Fitting a helical minibinder to an Hpt domain

A histidine sits on one helix of this binding site, with charged side chains nearby and a hydrophobic patch further along the surface. The target is an Hpt domain-containing protein from Lawsonibacter, and the binder is an 81-residue helical minibinder.

Target sequence: MEQNRWDALQNAGIDLPDALRRMAGNTELLEKFLMRFPEDDNFGILGRALDGADWDTALIAVHTLKGISGNLGMGRLCQCCCRMVEQLRAGDTAGARASYNELAGVYRALCGALKGGV

Starting binder: NAIIEALRVVEESNDEEVIRQLLELLQKLLENAEGAEEFFLFSLAYDVQDALEEGEDPRDAARELIERLIKWQKRQAAAAQ

Structure prediction before any mutation:
Amino acid sequence: MEQNRWDALQNAGIDLPDALRRMAGNTELLEKFLMRFPEDDNFGILGRALDGADWDTALIAVHTLKGISGNLGMGRLCQCCCRMVEQLRAGDTAGARASYNELAGVYRALCGALKGGV
Amino acid sequence: NAIIEALRVVEESNDEEVIRQLLELLQKLLENAEGAEEFFLFSLAYDVQDALEEGEDPRDAARELIERLIKWQKRQAAAAQ
């Protein structure tokens, strides 16, 4: 990965040193998941499940998104996902729907940064 | 077969190695995985590390990972119907 790209992603809030450490220095694996992150459909599944009041599906999707974002150094998104996991486990479905807007904004900003390069 | 290998790791590894061995297994599975399976396996590694940082027993964290694998594979089989 180019240094300018690396710096741009870090400025977008991605903790690349932490993500690389979690992958035992496997830069190719890190780059693979970063570049394909916008293609993963868990965010889409989450939105549709919340709209349809399918709370079990919503929990699976946001829990998976939590793990993906945590490994990739996307700390803000990971925190949003963790909050929603807790809300759904507690039966606070209204809270989970209200939390979706911040989560979606953070997610879309990350996807924009990953698709935008130089 | 992923479930069988994960159960073997839990049975054969001591507490200090069980998580490292499971993470190694997940990485091997990732080399052959595609699409949604790939991202799901990727997400499991984080949950295991997070559980340990919160002070969970390594064996309990490992068993929870195996339960998630079982549920995932059941959903994959049902979706193929």

Every verdict on binding here comes from a prediction, and the structures too are computed rather than measured. The binder meets the target through its third and fourth helices. Each step makes one or more swaps in the baseline, the best binder so far, and only an improvement is carried forward.

Binder Ser43, on helix 3, rests against target Thr64 and Gly67. Does S43A compromise binding relative to the baseline?

Result: No, predicted binding about matches it, and serine stays. Alanine touches the same residues, suggesting that the hydroxyl adds little in this design.

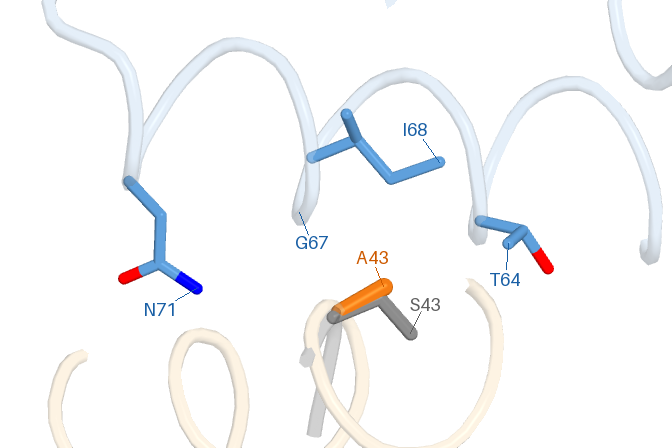
S43A near target Thr64, Gly67, Ile68 and Asn71, with the old side chain gray, the new one orange and target residues blue. In every panel, a dashed line is a polar contact in that particular model; the text follows the consensus of the predictions, so the two can differ.

On helix 4, binder Arg68 lies against the target's histidine, His63. Would R68T be worth keeping?

Result: No, predicted binding declines. The variant has no reliable placement on the target, perhaps because threonine lacks arginine's long reach and flat, charged tip.

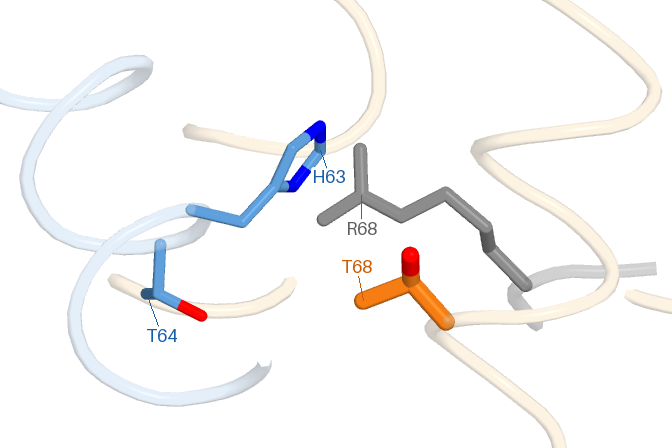
R68T beside target His63 and Thr64.

Binder Glu38 forms salt bridges with target Lys32 and Arg36, and binder Phe40 grazes target Thr64. Binder Phe42 nestles among target Met23, Phe33, Ile68, Asn71 and Leu72. Is E38D+F40R+F42H a gain, a loss or neutral?

Result: A large predicted loss, with no trustworthy pose. A shorter acid may strain the salt bridges, and a polar ring may suit the hydrophobic patch poorly, but the three effects cannot be separated.

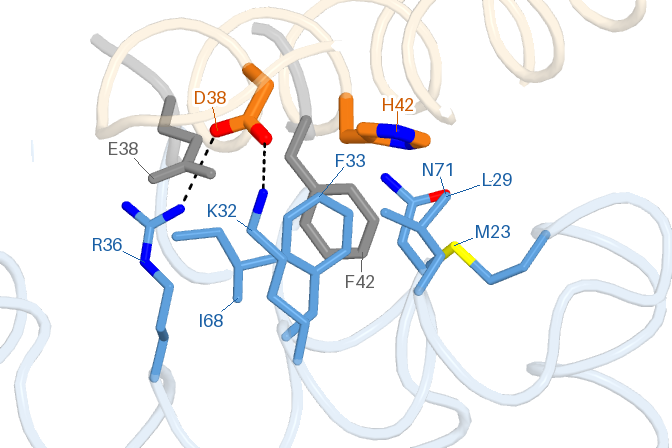
F42H and E38D with target Met23, Lys32, Phe33, Arg36, Ile68 and Asn71.

Binder Phe40, Phe42 and Arg68 face the target's Thr64, hydrophobic patch and His63, respectively. If we make F40Y+F42Y+R68K, do we lose affinity?

Result: Yes, predicted affinity falls sharply, and the binding arrangement becomes uncertain. Burying a new hydroxyl or losing arginine's tip could be costly, however conservative each swap looks.

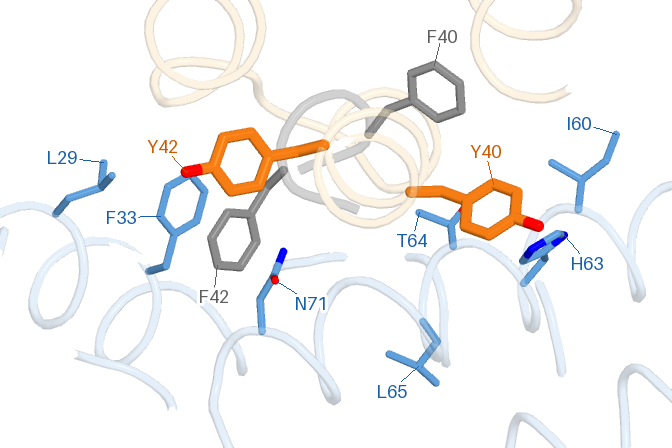
F42Y and F40Y, laid onto the earlier design's pose, near target Phe33, Ile60, Thr64 and Asn71.

Binder Asp47, on helix 3, hydrogen-bonds to target His63. Does D47N compromise binding?

Result: Yes, modelled binding weakens, and no dependable pose emerges. Asparagine is nearly the same size as aspartate, so the negative charge probably matters.

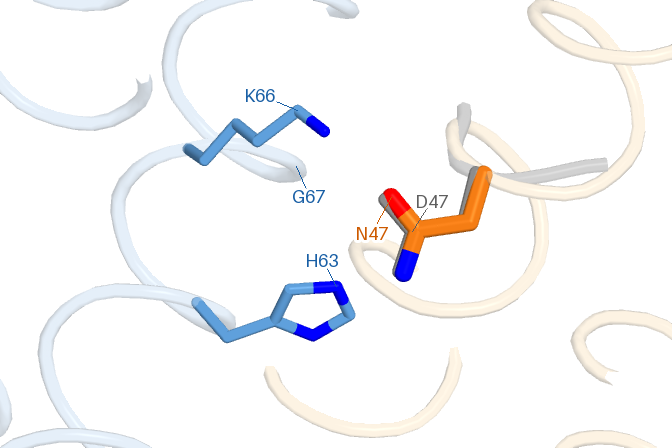
D47N beside target His63, Lys66 and Gly67.

Binder Ile19 sits on helix 2 and makes no lasting contact with the target. If I19L were adopted, would it be worth keeping?

Result: Yes, predicted binding improves greatly, and this becomes the baseline. Leucine also stays off the interface, but binder Ser43 gains hydrogen bonds to the backbone of target His63 and Thr64, while binder Tyr46 leaves target Cys78. Repacking within the binder may adjust how helix 3 sits.

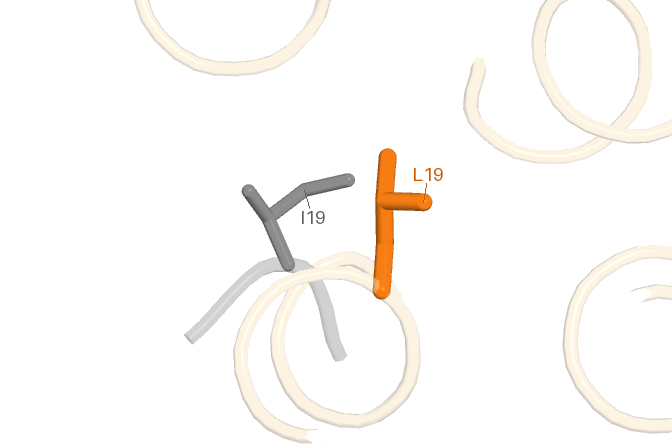
I19L, with no target residue close enough to draw.

Binder Phe39, on helix 3, presses against target Phe33, Arg36, Phe37, Asp40 and Ile68. Is F39W a gain, a loss or neutral?

Result: A predicted gain, and it joins the baseline. Tryptophan has the same neighbours, and its larger ring probably fills this partly aromatic surface better.

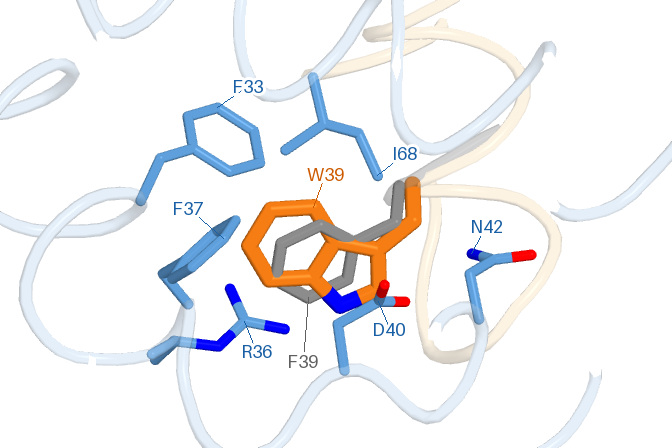
F39W among target Phe33, Arg36, Phe37, Asp40 and Ile68.

Binder Ser43 now bonds to the target's backbone. On helix 4, binder Arg75 leans on target Ile60, while binder Ala78 has no regular partner. If we make S43G+R75K+A78E, do we lose affinity?

Result: Yes, computed affinity falls. Glycine gives up the backbone bonds, lysine reaches target Asp54 and Thr57, and glutamate finds no partner. Binder Asp47 gains a salt bridge to target Lys66 but loses its hydrogen bond to target His63, which bonds to binder Arg68 instead. These mixed changes point to no single culprit.

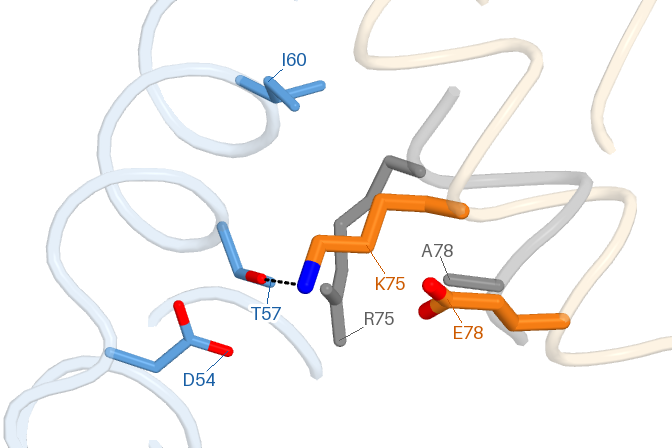
R75K and A78E near target Asp54, Thr57 and Ile60.

Unlike Ser43, binder Leu29 on helix 2 and Glu54 on helix 3 have no consistent hold on the target. Does L29D+S43G+E54K compromise binding?

Result: No, it is a predicted improvement, and all three swaps enter the baseline. Glycine only skims the target, the other two stay clear, and binder Lys71 eases off target Ile60. Binder Asp47 again gains target Lys66, but this time both it and binder Arg68 hydrogen-bond to target His63. That fuller network may explain the gain, though no swap is tested alone.

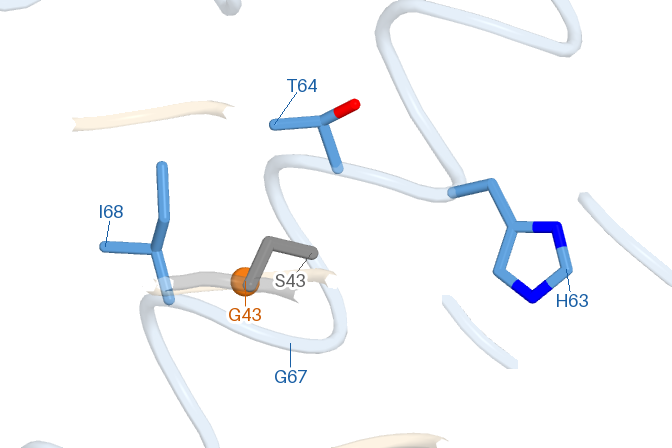
S43G beside target His63, Thr64, Gly67 and Ile68.

Binder Leu25, on helix 2, has no stable contact with the target. Would L25Q be worth keeping?

Result: No, predicted binding declines. Glutamine makes no such contact either, so the interface offers no explanation. A polar side chain may disturb the binder's own packing.

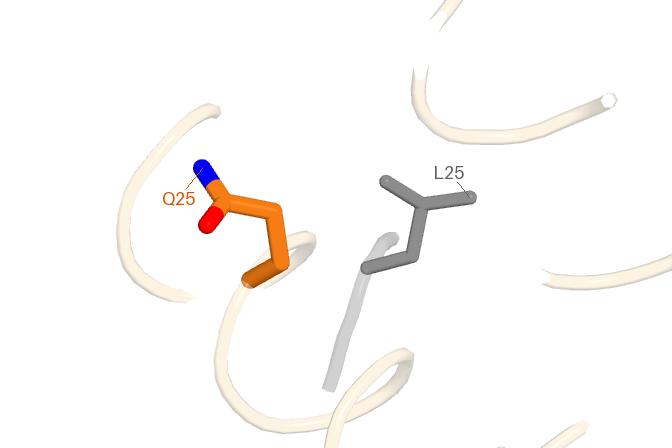
L25Q, with no target residue near enough to show.

Binder Arg68 now both rests on target His63 and hydrogen-bonds to it. Is R68Y a gain, a loss or neutral?

Result: A large predicted loss, leaving the binder without a convincing placement. A stiff, neutral ring is probably a poor substitute for a flexible, charged side chain here.

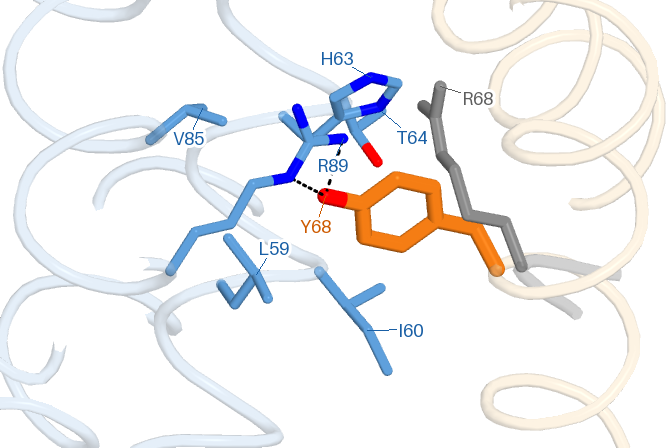
R68Y near target Ile60, His63, Thr64 and Arg89.

Binder Asp47 holds both His63 and Lys66 of the target. If we make D47M, do we lose affinity?

Result: Yes, expected affinity drops steeply. Methionine touches target His63 but makes neither polar link, and binder Arg68 loses its hydrogen bond too. A new salt bridge from binder Glu53 to target Arg22 apparently cannot compensate.

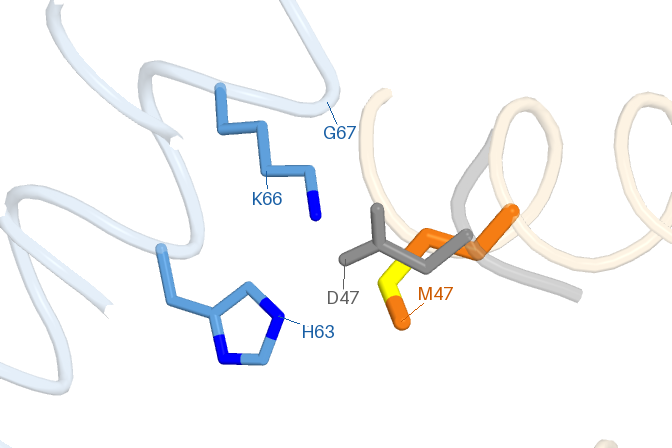
D47M beside target His63, Lys66 and Gly67.

Binder Asp47 and Arg68 share target His63, while binder Lys71, on helix 4, brushes target Ile60. Does D47S+R68L+K71L compromise binding?

Result: Yes, severely, according to the prediction. Serine scarcely reaches target His63 and Lys66, while the leucines between them cover target Asp56, Ile60 and His63. Binder Glu53 picks up target Arg22, and binder Glu64 picks up target His63 and Arg89. These additions seem unable to replace the original polar network.

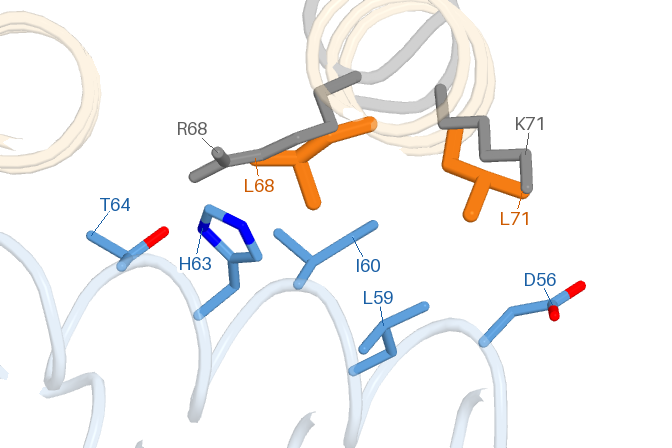
R68L and K71L near target Asp56, Ile60 and His63.

Binder Phe42 occupies the hydrophobic patch, and binder Asp47 and Arg68 hold the target's histidine. If F42R+D47S+R68A were adopted, would it be worth keeping?

Result: No, predicted binding declines drastically, with no credible pose. The combination probably damages both regions, putting a charge among oily residues and cutting back the histidine's partners.

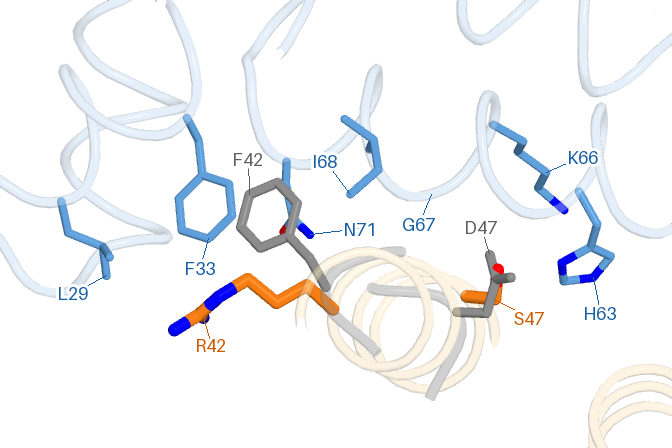
F42R and D47S with target Phe33, His63, Lys66, Ile68 and Asn71.

Binder Arg68 offers target His63 both surface contact and a hydrogen bond. Is R68L alone a gain, a loss or neutral?

Result: A large predicted loss. Leucine lies against target Ile60 and His63, and other binder residues add packing, but its side chain cannot hydrogen-bond. Arginine's polar tip therefore seems to matter more than contact alone.

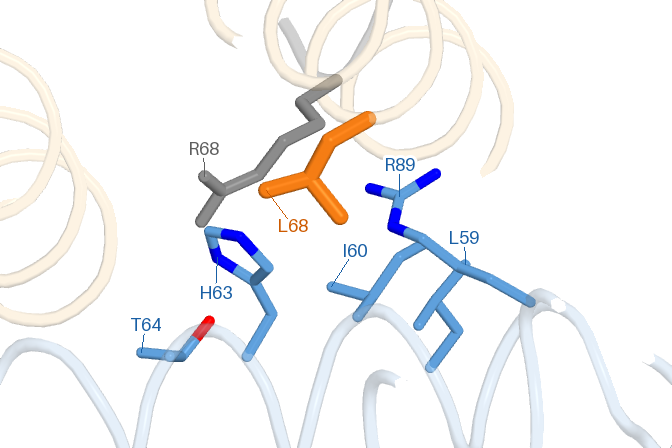
R68L near target Leu59, Ile60, His63 and Arg89.

Binder Ala45, on helix 3, has no regular target contact, and binder Lys71 grazes target Ile60. Binder Arg75 now engages target Asp56, Thr57 and Ile60. If we make A45S+K71L+R75K, do we lose affinity?

Result: No, predicted affinity is roughly kept, and the baseline stands. Serine skims target Asn71, leucine settles on target Ile60, and lysine bonds to target Asp54 and Thr57. One salt bridge may simply stand in for another.

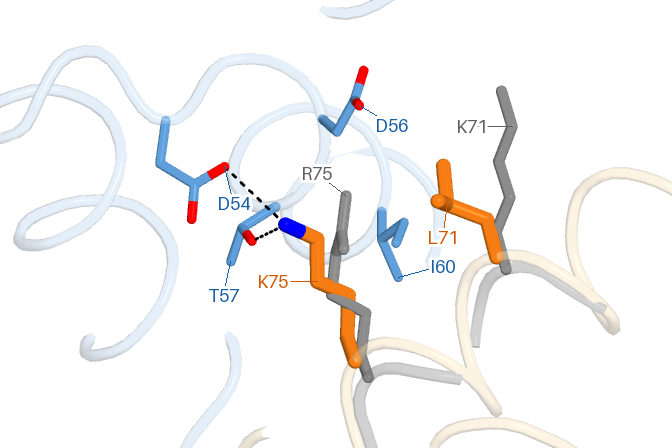
R75K and K71L near target Asp54, Asp56, Thr57 and Ile60.

The best design overall carries I19L+L29D+F39W+S43G+E54K. Its interface is modelled with confidence, and it is predicted to bind far better than the start.

Final binder: NAIIEALRVVEESNDEEVLRQLLELLQKDLENAEGAEEWFLFGLAYDVQDALEKGEDPRDAARELIERLIKWQKRQAAAAQ

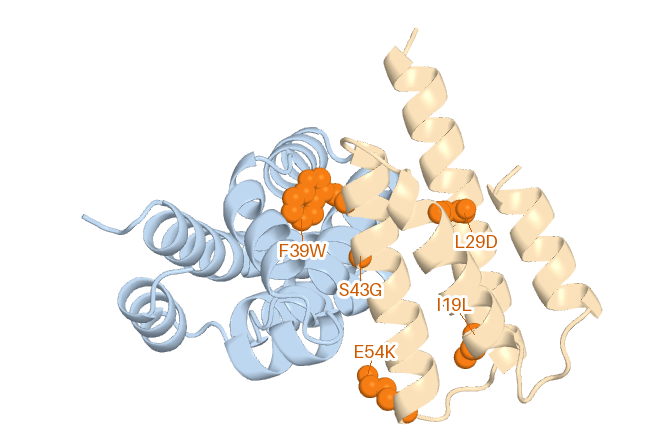
The final complex, with the target pale blue, the binder pale orange and side chains that differ from the start as orange spheres.

Against this target, the predictions favor an aromatic face on helix 3. Tryptophan beats phenylalanine at binder position 39, next to Phe42 in the hydrophobic patch. Binder Tyr46, never varied, lies over target Gly67 and Gly70, and binder Glu38 pairs with target Lys32 and Arg36. Small residues fit at binder position 43, and position 75 appears to accept either arginine or lysine beside the target's aspartates.

Around target His63, the predictions favor a charged pair: aspartate at binder position 47 and arginine at 68. Every variant replacing either fares worse, even when it adds packing, so both are best left alone. Polar replacements for binder Phe42 also look risky, though they are only tried in combination. Away from the interface, the predictions favor leucine at binder positions 19 and 25, and argue against glutamine at 25.